# A nanobody against a cyanobacterial XRE regulator

An arginine, long and positively charged, projects from a helix at the site considered here, near a patch of leucine, valine and threonine side chains. The target is a transcriptional regulator of the XRE family from Cyanophyceae, possibly a single domain of it, and the binder is a 124-residue nanobody. All structures and outcomes below are model predictions, untested by experiment.

Target sequence: MNANDLKQDAPEITLESLIETSGKTQRELGIALGVTELTIRNWAKRRKIPRLDNAAALAAELGVSLKTLTRSLQIDVARVPDDTRYPSDD

Starting nanobody: DVQLVESGGGLVQPGGSLRLSCAYSGSISSYFVMDWYRQAPGKERELVAGIFIDSVIGADSTNYADSVKGRFTISRDSAKNTVYLQMNSLKPEDTAVYYCNARFHRDSKFYEYWGQGTQVTVSS

Backbone model:
Amino acid sequence: MNANDLKQDAPEITLESLIETSGKTQRELGIALGVTELTIRNWAKRRKIPRLDNAAALAAELGVSLKTLTRSLQIDVARVPDDTRYPSDD
Amino acid sequence: DVQLVESGGGLVQPGGSLRLSCAYSGSISSYFVMDWYRQAPGKERELVAGIFIDSVIGADSTNYADSVKGRFTISRDSAKNTVYLQMNSLKPEDTAVYYCNARFHRDSKFYEYWGQGTQVTVSS
Repeated sequence: MNANDLKQDAPEITLESLIETSGKTQRELGIALGVTELTIRNWAKRRKIPRLDNAAALAAELGVSLKTLTRSLQIDVARVPDDTRYPSDD
Repeated sequence: DVQLVESGGGLVQPGGSLRLSCAYSGSISSYFVMDWYRQAPGKERELVAGIFIDSVIGADSTNYADSVKGRFTISRDSAKNTVYLQMNSLKPEDTAVYYCNARFHRDSKFYEYWGQGTQVTVSS
């Protein structure tokens, strides 16, 4: 279980793979976000980084956290704190 | 090769509860999607709930169809390689075969797997 996860995935999350995993097409994402499919492709090919408002909308449309989305853009998020749920709820 | 096995379906009265399980075996990536779909006879298969698991940062993100929001909860137990769908306040329109679906990338290739399905019947 844990060993399989460690061997395969640390360097490989990309926006392309995330989009494909979501089951949505770049065309569908363009429509949902109100941007061109070319814009989505430029983000997926790492030619451009989406502005923050588009990144948040993209994360929502893909059903992932903003940290995961940002990691898929090859931006280091290790020092970004998690969104906090109140610890007393545990 | 990944196998998905659903369980927990059955017959329940309206207002009742069931918990479905989707056990997965084989190699999966450190990030993946597990979805629950359902299909009633003569209808198209529809997404019910999904969970995106990012084991690298320890983050999960869940989503729900509007028709089940507030009644169904998707969760996981990574130690048991299992995703759950807790279904509360069940209605006759929830009657369907429920399927789990896994999607992930591994070694730059996309993989998608389906379970065999488990029947849920909500009868008055």

Numbering runs sequentially along each chain, without an antibody scheme. Substitutions were always made in the nanobody, and the starting design served as the first running best.

## Trial 1: Asp54 to Asn

Asp54, in CDR2, formed a salt bridge with the target's Arg71 and a hydrogen bond to its Thr68. With Asn in its place, predicted affinity decreased sharply, and no reliable complex emerged. Asn has nearly the same shape and can still hydrogen-bond, so the missing negative charge was the likely cause.

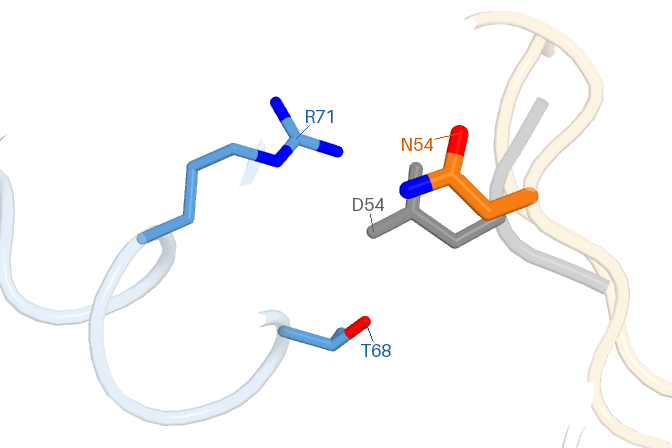
Asp54 to Asn, overlaid on the earlier pose near Thr68 and Arg71, with the old side chain gray, the new one orange and target residues blue. Each close-up shows one of several predicted models, with close polar atoms joined by dashes; the text follows the consensus of the predictions, so the two can differ.

## Trial 2: Ser30 to Val, Val33 to Ile, Val56 to Ile

In CDR1, Ser30 had no steady partner and Val33 lay against the target's Thr21; in CDR2, Val56 rested on the target's Arg71. Changing them to Val, Ile and Ile, respectively, was predicted to impair binding. The pose became uncertain. Added bulk may have crowded the interface, but no single substitution could be blamed.

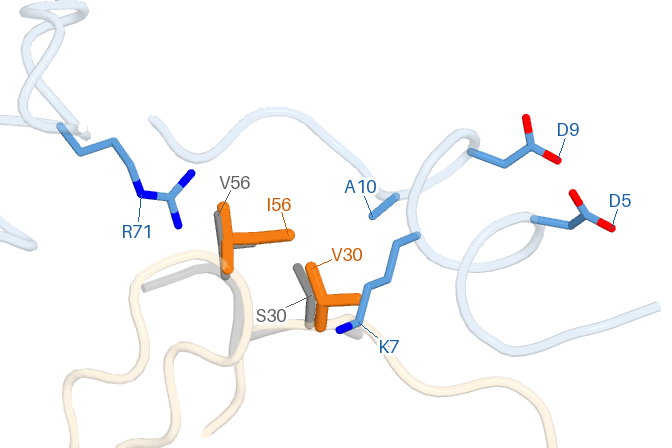
Ser30 to Val and Val56 to Ile, with target residues including Asp9, Ala10 and Arg71.

## Trial 3: Ala59 to Asn

Ala59 of CDR2, which only grazed the target's Ser65 and Thr68, became Asn. Predicted affinity was essentially unchanged, and Ala stayed. Asn brushed the same residues just as lightly, suggesting an edge position where an amide had little to gain.

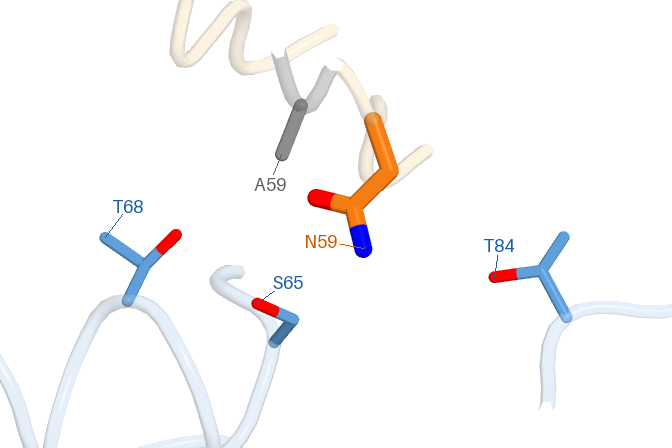
Ala59 to Asn near the target's Ser65 and Thr68.

## Trial 4: Phe52 to Tyr

Phe52, in CDR2, sat on the target's Leu18, Val64 and Thr68. The Tyr variant underperformed in silico and could not be placed with confidence. Tyr adds only a hydroxyl, which this largely nonpolar patch probably could not accommodate without disturbing the ring's fit.

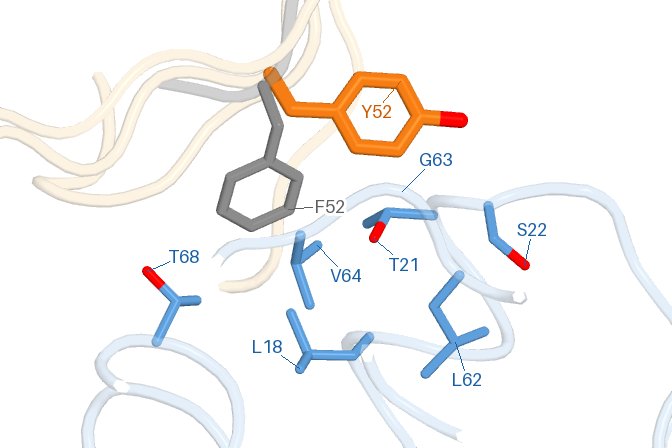
Phe52 to Tyr among target residues including Leu18, Val64 and Thr68.

## Trial 5: Tyr31 to Leu

Tyr31 of CDR1 leaned on the target's Ile13 and hydrogen-bonded to its Ser17. Replacing it with Leu left predicted binding about the same, and the change was not kept. Leu gave up the hydrogen bond but reached both Ile13 and Leu18 of the target, plausibly an even trade. The nanobody's Phe52 also exchanged contact with the target's Thr68 for Thr21 and Ser22.

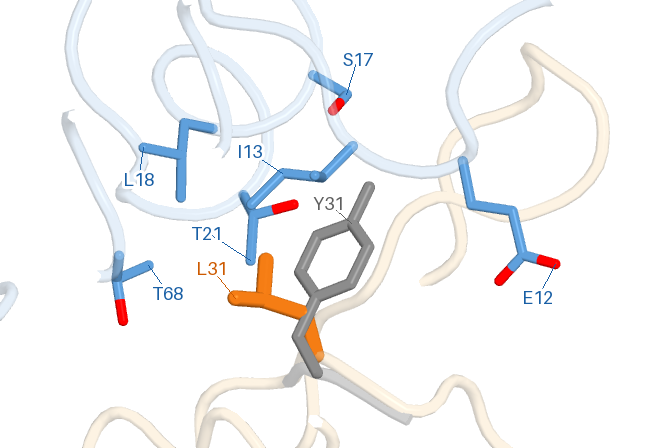
Tyr31 to Leu beside the target's Ile13, Ser17 and Leu18.

## Trial 6: Tyr31 to Trp

The same Tyr31, still touching the target's Ile13 and Ser17, was next changed to Trp. Predicted affinity increased greatly, and this design became the running best.

Trp31 spread across the target's Ile13, Ser17, Leu18 and Thr21 and hydrogen-bonded to the backbone of its Glu12. The broad indole ring probably succeeded by covering more surface than Tyr or Leu while still offering a polar NH. The nanobody's His105 stopped packing against the target's Glu20, although their hydrogen bond remained.

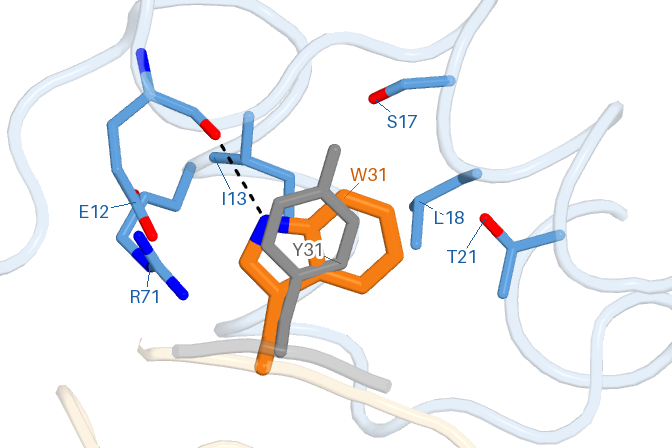
Tyr31 to Trp with the target's Glu12, Ile13, Ser17, Leu18 and Thr21.

## Trial 7: Ser30 to Glu, Ile57 to His, Arg103 to Lys

Ser30, now hydrogen-bonded to the target's Glu12, became Glu. Ile57 of CDR2, lying on the target's Lys67 and Thr68, became His, and Arg103 of CDR3, bonded to the backbone of the target's Thr21, became Lys. The combination was expected to reduce affinity severely, and it gave no dependable pose. Repulsion between the two glutamates was one possibility, though either other substitution could have contributed.

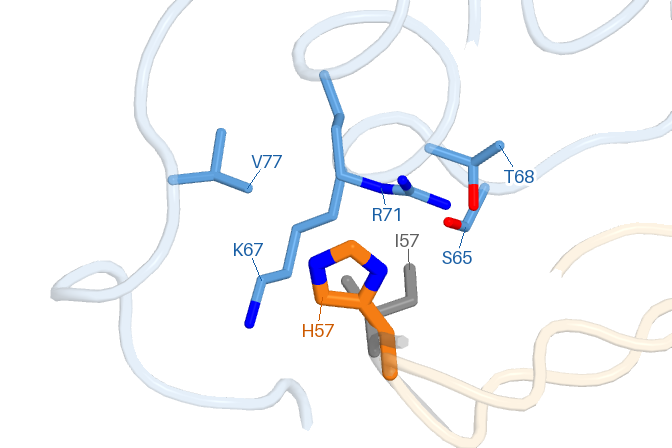
Ile57 to His, overlaid on the earlier pose near the target's Lys67, Thr68 and Arg71.

## Trial 8: Trp31 to Tyr, Phe52 to Tyr, Glu112 to Gln

Trp31, spanning the target from Glu12 to Thr21, reverted to Tyr. Phe52, on the target's Leu18, Val64 and Thr68, also became Tyr, while Glu112, a CDR3 residue without a steady contact, became Gln. This variant underperformed badly in silico, with no trustworthy complex. Trials 4 and 6 pointed to the two aromatic substitutions; the effect of Gln112 remained unknown.

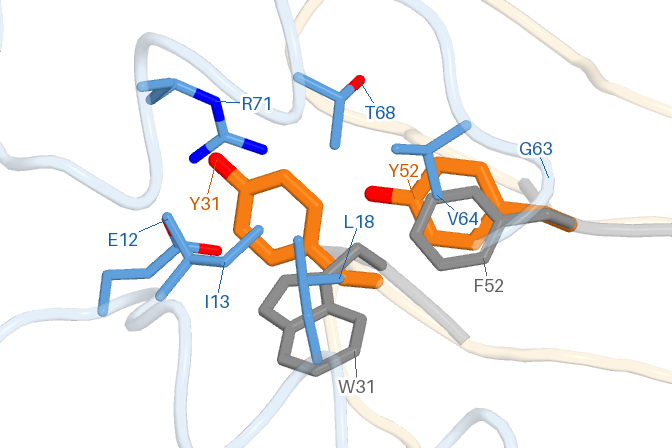
Trp31 to Tyr and Phe52 to Tyr, overlaid on the earlier pose near the target's Ile13, Leu18 and Val64.

## Trial 9: Ile57 to Arg

Ile57, resting on the target's Lys67 and Thr68, was changed on its own to Arg. A steep decrease in predicted affinity followed, and the pose was unresolved. A long cation would be expected to fit poorly near the target's Lys67 and Arg71, where a compact aliphatic group can pack without charge repulsion.

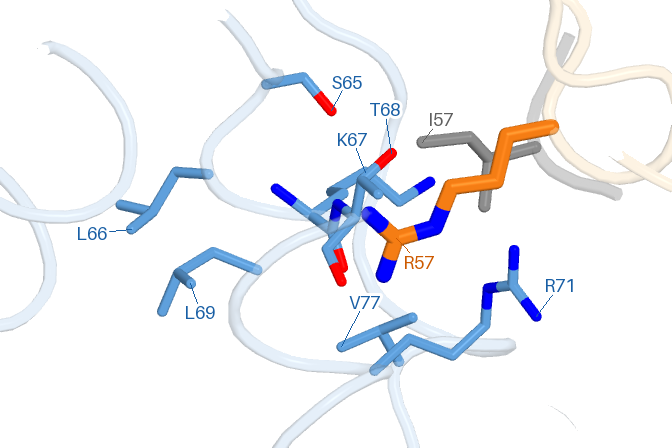
Ile57 to Arg, overlaid on the earlier pose beside the target's Lys67, Thr68 and Arg71.

## Trial 10: Ser30 to Asn, Trp31 to Phe, Arg103 to Tyr

Ser30 and Trp31 both hydrogen-bonded to the target's Glu12, with Trp31 also covering the neighbouring surface, and Arg103 bonded to the backbone of the target's Thr21. Changing them to Asn, Phe and Tyr, in that order, was predicted to impair binding greatly. No convincing pose was found. Phe lacks the reach and NH of Trp, a plausible cost that could not be separated from the other changes.

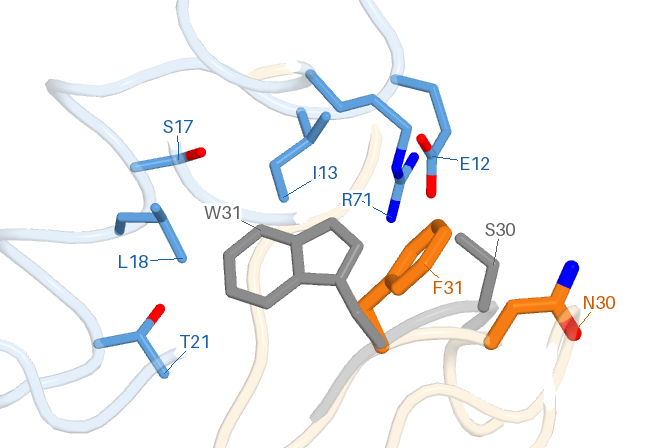
Trp31 to Phe and Ser30 to Asn, overlaid on the earlier pose near the target's Glu12, Ile13 and Ser17.

## Trial 11: Ala59 to Gln, Arg103 to Ala, His105 to Asp

Ala59, skimming the target's Ser65, became Gln, and Arg103, bonded to the target's Thr21 backbone, became Ala. His105 of CDR3, which touched the target's Ser17 and hydrogen-bonded to its Glu20, became Asp. Predicted affinity fell far below that of the running best, and the placement was unreliable. Ala cannot make a side-chain hydrogen bond and Asp might repel Glu20, but neither effect was isolated.

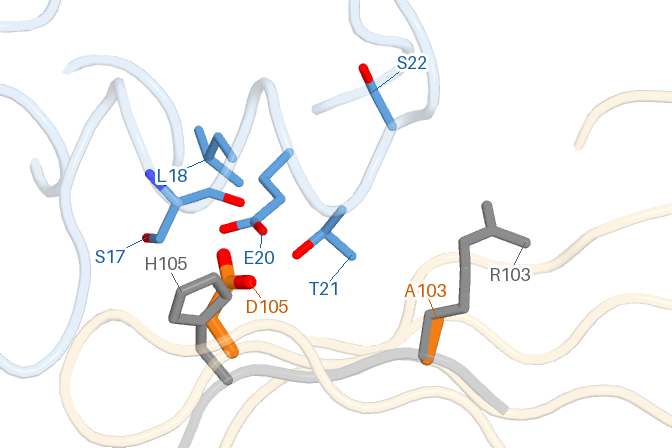
His105 to Asp and Arg103 to Ala, overlaid on the earlier pose near the target's Ser17, Glu20 and Thr21.

## Trial 12: Ser30 to Tyr, Phe52 to Leu, Val56 to Phe

Tyr replaced Ser30 at the target's Glu12, Leu replaced Phe52 on the patch around the target's Leu18, and Phe replaced Val56 against the target's Arg71. Together they were expected to reduce affinity drastically, and no credible complex formed. Two small residues had become bulky while a well-seated ring had shrunk; any of these might have spoiled the fit.

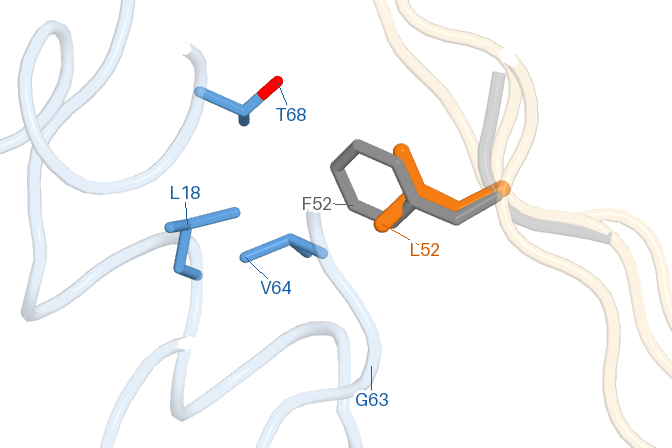
Phe52 to Leu, overlaid on the earlier pose with the target's Leu18, Val64 and Thr68.

## Trial 13: Asp54 to Asn

Asn was tried at position 54 again, now alongside Trp31. Here Asp54 paired with the target's Arg71 and both packed against and hydrogen-bonded to its Thr68. The variant underperformed by a wide margin in silico, again without a reliable pose. The gain in CDR1 apparently could not make up for the salt bridge.

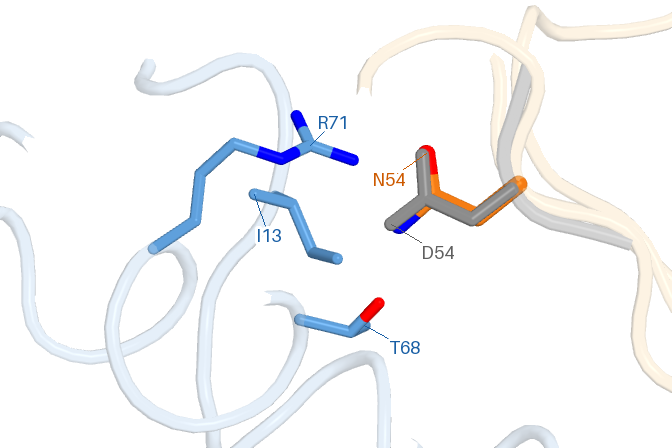
Asp54 to Asn, overlaid on the earlier pose with the target's Ile13, Thr68 and Arg71.

## Trial 14: Val33 to Leu, Ser55 to Leu, Ile57 to Val

Val33, against the target's Thr21, and Ser55, a CDR2 residue with no steady partner, both became Leu. Ile57, on the target's Lys67 and Thr68, became Val. The set was predicted to improve binding, and all three substitutions entered the running best.

Leu33 still met Thr21, Leu55 found no lasting contact, and Val57 touched only Lys67. These contacts did not explain the gain, and no one substitution could be credited.

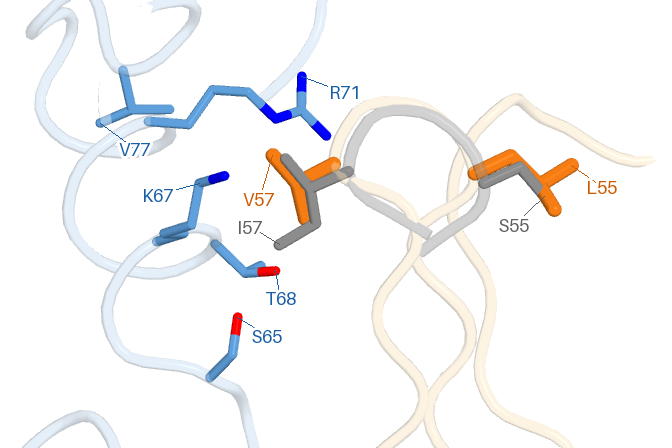
Ile57 to Val and Ser55 to Leu near the target's Lys67, Thr68 and Arg71.

## Trial 15: His105 to Tyr

His105, lying on the target's Ser17 and hydrogen-bonded to its Glu20, was exchanged for Tyr. Predicted affinity decreased. Tyr kept both interactions and even added packing against Glu20, so the contacts left the loss unexplained.

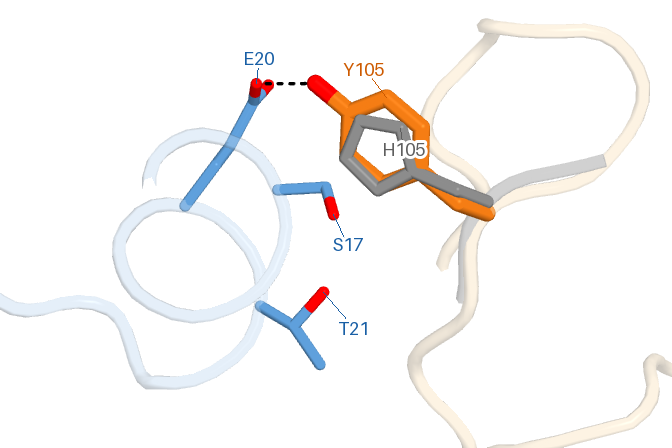
His105 to Tyr beside the target's Ser17, Glu20 and Thr21.

## Trial 16: Phe52 to Tyr

Phe52, still seated on the target's Leu18, Val64 and Thr68, was changed to Tyr in the current running best. The substitution was predicted to impair binding severely.

This time a pose was obtained. Tyr52 kept the target's Leu18 and Val64, left Thr68, touched Thr21 and Gly63, and hydrogen-bonded to the backbone of Ser22. The nanobody's Arg103 lost its packing on Thr21. As in trial 4, the hydroxyl probably disturbed the fit, at a cost the new bond did not repay.

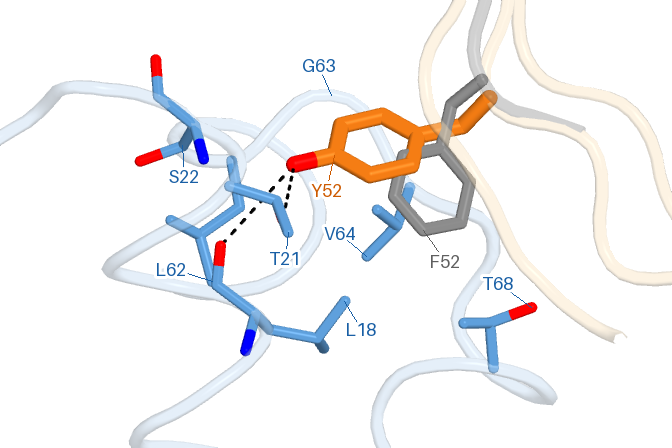
Phe52 to Tyr among the target's Leu18, Thr21, Ser22, Gly63, Val64 and Thr68.

## The final design

The overall best came from trial 14 and carried Trp31, Leu33, Leu55 and Val57. It far outperformed the starting nanobody in silico, and its interface was predicted with confidence.

Final nanobody: DVQLVESGGGLVQPGGSLRLSCAYSGSISSWFLMDWYRQAPGKERELVAGIFIDLVVGADSTNYADSVKGRFTISRDSAKNTVYLQMNSLKPEDTAVYYCNARFHRDSKFYEYWGQGTQVTVSS

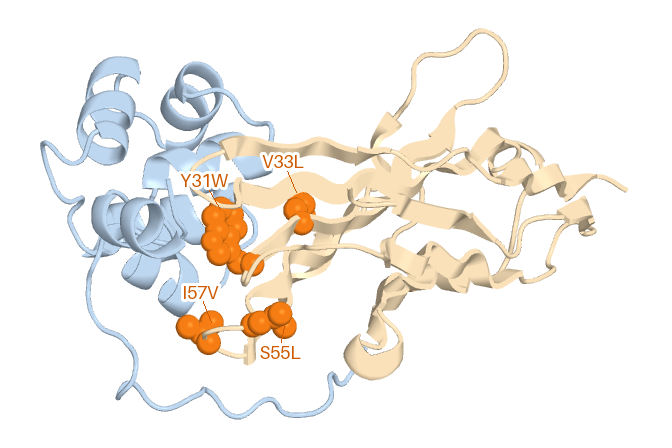
The final complex, with the target pale blue, the nanobody pale orange and side chains that differ from the start as orange spheres.

## What the target wants

The predictions favored three anchors on the nanobody: Trp31, covering the target's Ile13, Ser17, Leu18 and Thr21 and bonding to Glu12; Phe52, a ring without a hydroxyl, on the target's Leu18, Val64 and Thr68; and Asp54, a negative charge facing the target's Arg71.

Around them, the favored design placed aliphatic residues at 33, 56 and 57, against the target's Thr21, Arg71 and Lys67, and His105 at the target's Glu20. Ser30 and Arg103 were changed only in combinations, leaving their individual importance uncertain. The nanobody's Ser61 and Phe110 also met the target but were never varied.

The predictions argued against neutralizing position 54, placing Arg at 57, or using Tyr at 52 or 105. Extra contacts alone did not guarantee better predicted binding.